The starting design is a 70-residue minibinder that lays its three strands against helices and loops of a TetR/AcrR family transcriptional regulator from Actinomycetes.

Target sequence: MRMPQNSSTTSGRPYAGESHEDRAERRTRQLLDAGFELFGTVGYRATTVRALCREAKVTDRYFYKSFANTEELMAAVYQRCIERLTNAIIGRWDAMASTDLDEMITLGLDAFYAAVEDRRLARIIWLEILGASPQLDQVYDKTLSGLLNVIPPAVLDTFRQPGLDDEHARIIAIALIGAINTTGMAWYLRGYDTPREVIVAAMKRLITRHMT

Starting binder: MVYQIDLKSDDEEKMDRLRERLREISKKYDISNTSAVLKLKDGTYTVIFNDNGNEEALEEFLAAIEAAAN

Predicted starting complex, target first:
Amino acid sequence: MRMPQNSSTTSGRPYAGESHEDRAERRTRQLLDAGFELFGTVGYRATTVRALCREAKVTDRYFYKSFANTEELMAAVYQRCIERLTNAIIGRWDAMASTDLDEMITLGLDAFYAAVEDRRLARIIWLEILGASPQLDQVYDKTLSGLLNVIPPAVLDTFRQPGLDDEHARIIAIALIGAINTTGMAWYLRGYDTPREVIVAAMKRLITRHMT
Amino acid sequence: MVYQIDLKSDDEEKMDRLRERLREISKKYDISNTSAVLKLKDGTYTVIFNDNGNEEALEEFLAAIEAAAN
Repeated sequence: MRMPQNSSTTSGRPYAGESHEDRAERRTRQLLDAGFELFGTVGYRATTVRALCREAKVTDRYFYKSFANTEELMAAVYQRCIERLTNAIIGRWDAMASTDLDEMITLGLDAFYAAVEDRRLARIIWLEILGASPQLDQVYDKTLSGLLNVIPPAVLDTFRQPGLDDEHARIIAIALIGAINTTGMAWYLRGYDTPREVIVAAMKRLITRHMT
Repeated sequence: MVYQIDLKSDDEEKMDRLRERLREISKKYDISNTSAVLKLKDGTYTVIFNDNGNEEALEEFLAAIEAAAN
């Protein structure tokens, strides 16, 4: 009888309410968490599949069921970092009682800089991803292009000038992303030697200076 | 991916229901802090959301927004 050779074996029995698919998702999350920890502390180049599996408490077979190599895991970890960063901003905006453009800018800046105070996230997005491989460079480039959608149109509208078109607004968005990002990276590299509130206030003044 | 969609509405209760519906969708897909409905002047609202690359979540977000636009 070929009924399940694993028919109700103790090792194959799911916990109450957890299917085989739920276990596979949990293992994938364990690997993502391990990647975040190791890539964010030890670094991408120094991290091996063996180290990742030990950290995640999974076997090499589970690793290769989810990811072909550490490069694929790094791409997924990087995307998860960016989603965490983006969702922190959106979450602050969702919590606003009413929309005030000045408050929206302050909250967005604070959410961004609060998120990058996690040294693991900061290391991954600023030190480990770019230059790691041509494939990871492309992941970086694609993500950067998508981040322009986070800039609220209301902010871009404040830079409007007669005779200037949508390309002018797009370039402003790129410049704002660049200033916010480079300021964060410098802050990380100096060991966060300035209170976050000061970073946010300076960046807000820069972004809103023309809004008198 | 992050999306921004503008809606015009004079029905604040409907827009509050949209806000709660988007939060329900976020919870359903276990992706917290993925939407906001921001009231602007003159009954204009900006709806911002992040589907976190989940196509099913994207479809539900868009369906909810379309229903609120009508």

All structures here are modeled, so read every effect on binding as a prediction, not a measurement.

On the binder's first strand, V2 rests against target T86, N149 and V150. On the other two, A36, L38 and I48 gather around target W93. Binder N33, N50 and N52 meet target N87, and R23, on the binder's first helix, forms a salt bridge with target D94. This design is the current lead, and every mutation is made in the binder.

Q: What does L38N+L40W do to binding?

A: It greatly impairs predicted binding. Both second-strand leucines lie against target T99, and L38 also meets target W93. The variant has no reliable placement. Lost hydrophobic contact or tryptophan's bulk could be responsible, but this pair cannot tell us which.

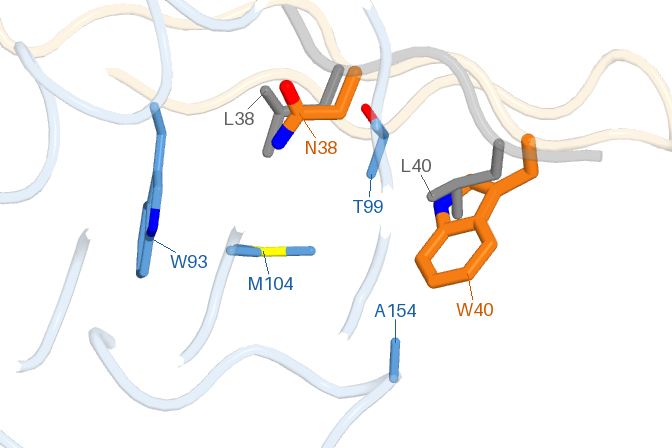
L38N+L40W is overlaid on the earlier pose near target W93, T99, M104 and A154, with old side chains gray, new ones orange and target residues blue. Here and below, any dashes link polar atoms that lie close in one sampled model; the discussion ignores those that don't recur across predictions.

Q: With R19E, is binding increased, decreased or unchanged?

A: Decreased, and sharply, in the prediction. Binder R19, on the first helix, only grazes target D94, yet the variant finds no convincing fit. A negative charge near that aspartate may cause repulsion.

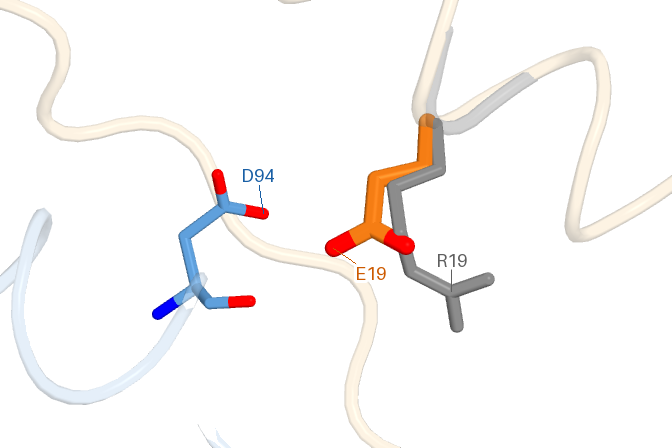
R19E is overlaid on the earlier pose beside target D94.

Q: Which direction does affinity move with V2Y+N52L?

A: Far downward, as modeled, and the binder's position becomes uncertain. Tyrosine may crowd the space that valine fills between target T86 and V150. Leucine, meanwhile, cannot make the hydrogen bond that loop residue N52 offers target N87. Either could matter.

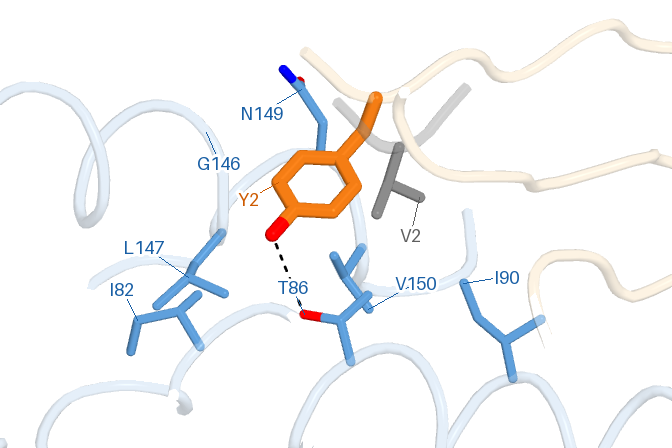
V2Y is shown with target T86, I90, N149 and V150.

Q: Is L40I harmful or helpful?

A: Helpful, the prediction says, and this variant becomes the current lead. The side chain trades contact with target T99 for contact with target A154. Isoleucine branches closer to the backbone, which may suit that small hydrophobic surface.

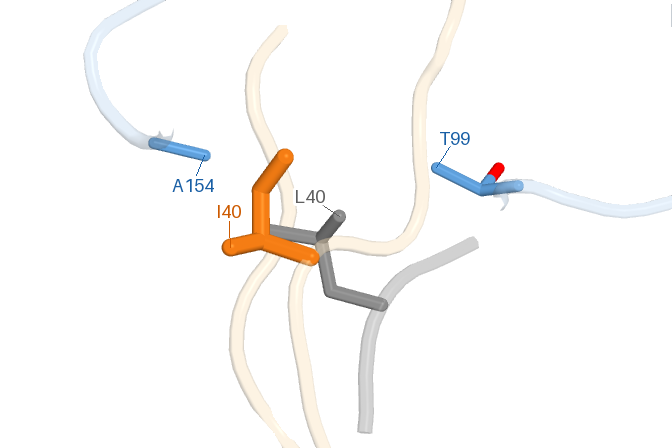
L40I is shown with target T99 and A154.

Q: What does Q4S+T46S do to binding?

A: It enhances predicted binding, and both mutations join the current lead. On the first strand, Q4 hydrogen-bonds to the target backbone at N149 and I151, while S4 keeps just the N149 bond. On the third, T46 skims target P153, whereas S46 settles against P152. Binder I48 also reaches target P152, and binder D6 bonds to the backbone of target A154. Smaller side chains may let the sheet sit closer, though neither mutation can claim the gain alone.

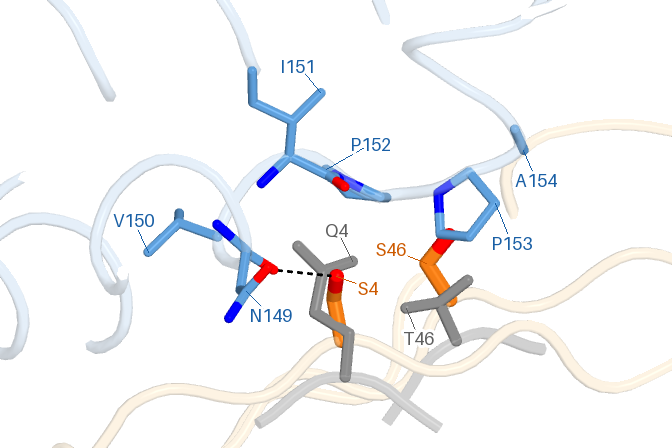
Q4S+T46S is shown along target N149 through A154.

Q: With R23E+K39R, is binding increased, decreased or unchanged?

A: Greatly decreased, by prediction, with no dependable bound arrangement. Glutamate would turn the salt bridge between binder R23 and target D94 into a meeting of like charges. That seems the likelier cause, since second-strand K39 bonds to target T99 through its backbone, as arginine also could, but the two effects are not separated.

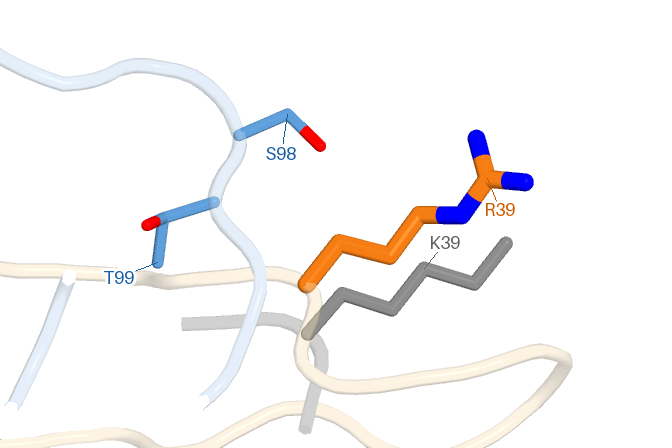
K39R is shown with target S98 and T99.

Q: Which direction does affinity move with S4Q+I40L?

A: Downward, in the model. Restoring Q4 gives hydrogen bonds to the target backbone at N149 and V150, but L40 only brushes target T99 and A154. Binder S46 and I48 leave target P152, and binder D6 loses its bond to target A154. A local gain can evidently come with losses across the sheet.

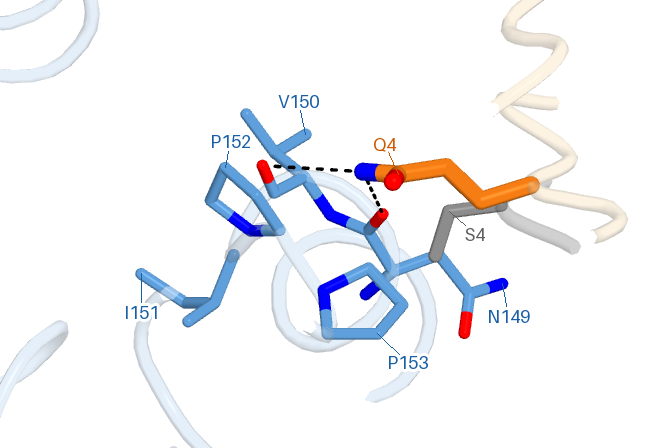
S4Q is shown along target N149 through P153.

Q: Is T34S harmful or helpful?

A: Neither, apparently: predicted binding is about the same, and the current lead keeps T34. Either loop residue makes only glancing contact with target N87 and I90, so threonine's methyl group seems to add little.

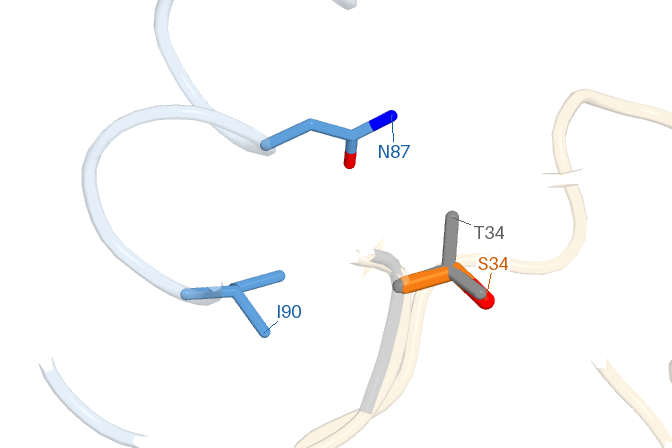
T34S is shown with target N87 and I90.

Q: What does S32E+L38N do to binding?

A: It enhances modeled binding, and both mutations enter the current lead. Like the leucine, N38 lies against target W93 and M104, but it adds hydrogen bonds to target T99 and the backbone of W93 and M96. Loop position 32 hardly meets target N87 before or after. Binder V2 gains packing against target N149, and binder S46 against target M104, while binder S4 and K39 lose hydrogen bonds and I40 eases off target A154.

The contacts suggest that N38 drives the gain, although E32 may contribute. They also cast suspicion on the tryptophan in L38N+L40W, albeit in a different background.

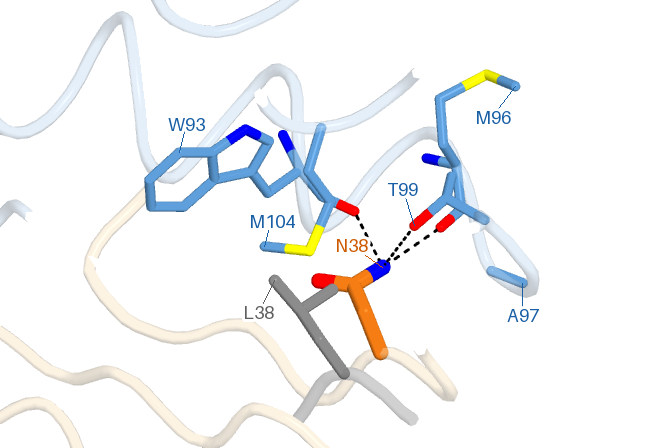
L38N is shown with target W93, M96, A97, T99 and M104.

Q: With D16E+Y29Q, is binding increased, decreased or unchanged?

A: Essentially unchanged, as computed, so neither mutation is kept. Both positions lie on the binder's first helix and make no lasting contact with the target before or after.

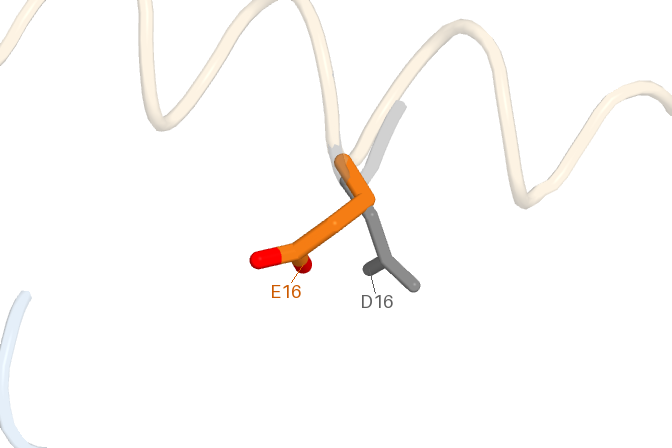
D16E is shown with no target residue close enough to draw.

Q: Which direction does affinity move with S35I+I40H?

A: Steeply downward, by prediction. On the second strand, S35 lightly touches target I90 and D94, and I40 sits loosely near target L101, M104 and A154. The variant cannot be placed with confidence. Added bulk may be at fault, but such faint contacts do not explain so large a loss.

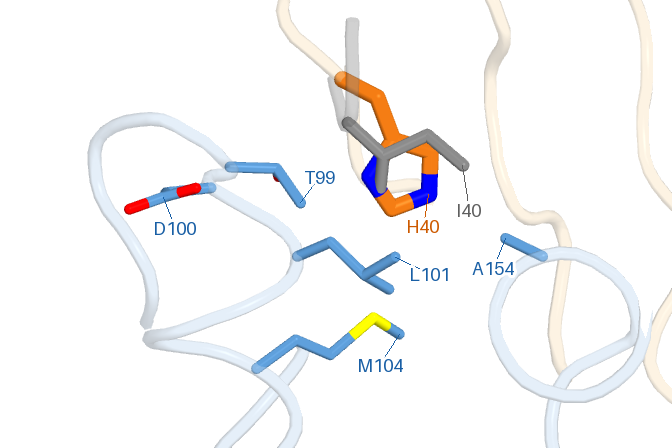
I40H is shown with target T99, D100, L101, M104 and A154.

Q: Is N38I+I40K harmful or helpful?

A: Very harmful to predicted binding. I38 still lies against target W93 and M104, but its side chain cannot make asparagine's hydrogen bonds. K40 brings a charge and scarcely reaches target A154. Packing alone may be insufficient at binder position 38, though the lysine could share the blame.

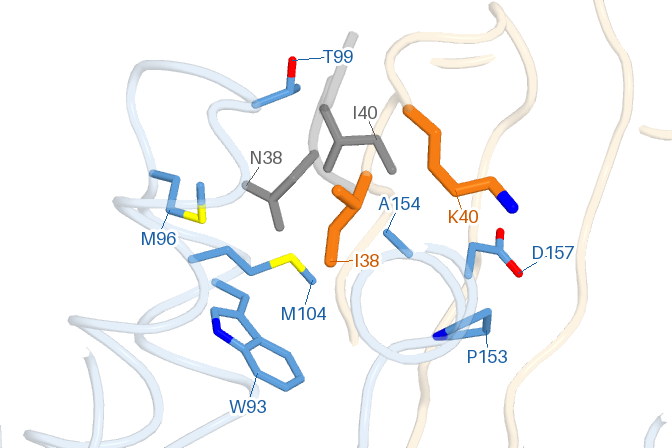
N38I+I40K is shown with target W93, M96, T99, M104 and A154.

Q: What does S4F+I40N do to binding?

A: It impairs predicted binding. Where S4 and I40 make only light contact, F4 presses against target W93 and V150 through P153, and N40 hydrogen-bonds to target T99. However, binder V2 shifts onto target I90, losing its packing with T86 and N149 and its backbone bond to N149. The ring may win its contacts by displacing the first strand.

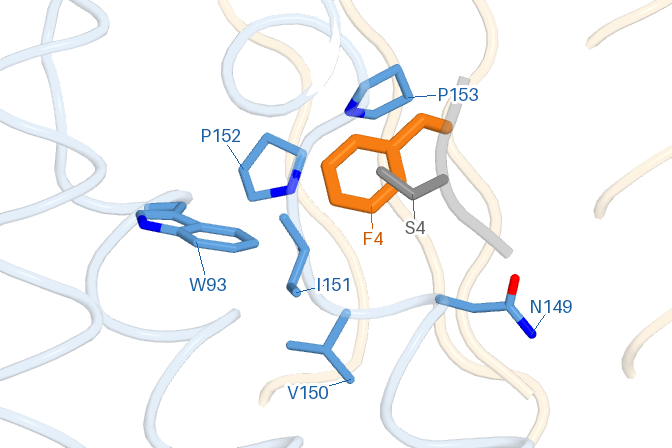
S4F is shown with target W93 and N149 through P153.

Q: With N38Q+K39H, is binding increased, decreased or unchanged?

A: Strongly decreased, in the model. Q38 keeps its hold on target W93 but loses M96, T99 and M104, while binder position 39 remains marginal. Binder R23 also loses its bond to the backbone of target D94. Glutamine's extra carbon may put the amide out of register, though a cost from H39 cannot be excluded.

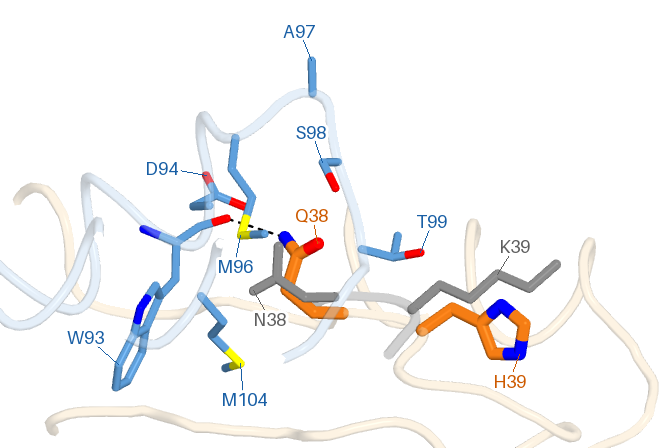
N38Q+K39H is shown with target W93, D94, M96, T99 and M104.

Q: Which direction does affinity move with S46E+N52H?

A: Far downward, as predicted, leaving no trustworthy picture of the complex. Binder S46 sits against target M104, where a longer, charged side chain would probably be hard to bury. Binder N52 only skims target E83 and N87 in the current lead, making it the weaker suspect.

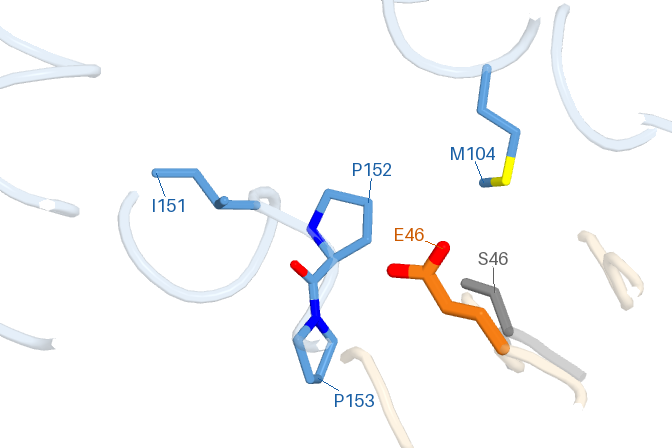
S46E is overlaid on the earlier pose near target M104, I151, P152 and P153.

The best design overall carries Q4S+S32E+L38N+L40I+T46S. It is predicted to bind far better than the start, with a confidently modeled interface.

Final binder: MVYSIDLKSDDEEKMDRLRERLREISKKYDIENTSAVNKIKDGTYSVIFNDNGNEEALEEFLAAIEAAAN

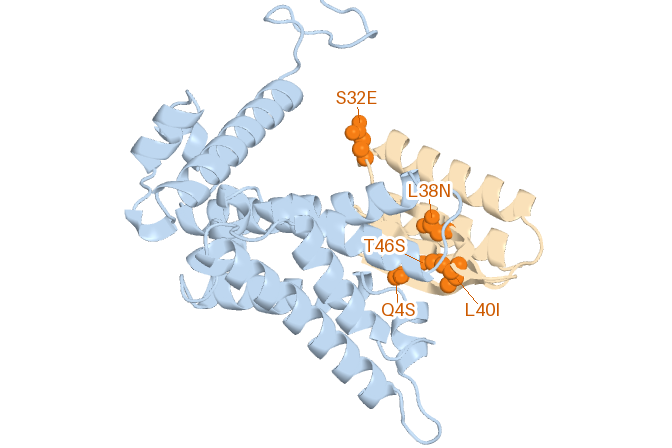
The final complex shows the target in pale blue and the binder in pale orange, with side chains that differ from the start as orange spheres.

Against this target, the predictions favor a sheet bearing compact hydrophobic side chains: binder V2 against target T86, N149 and V150, and binder A36 and I48 around target W93. Beside them, they favor a short amide at binder position 38 that can bond to target T99 and the nearby backbone. Small residues at binder positions 4 and 46 and isoleucine at 40 appear to help the fit. The favored design also keeps positive R23 facing target D94, and polar N33 and N50 at target N87.

The predictions argue against negative charge near target D94. More tentatively, because these mutations come in pairs, they disfavor aromatic rings at binder positions 2 and 4, glutamine or isoleucine at 38, bulky or polar residues at 40, and glutamate at 46.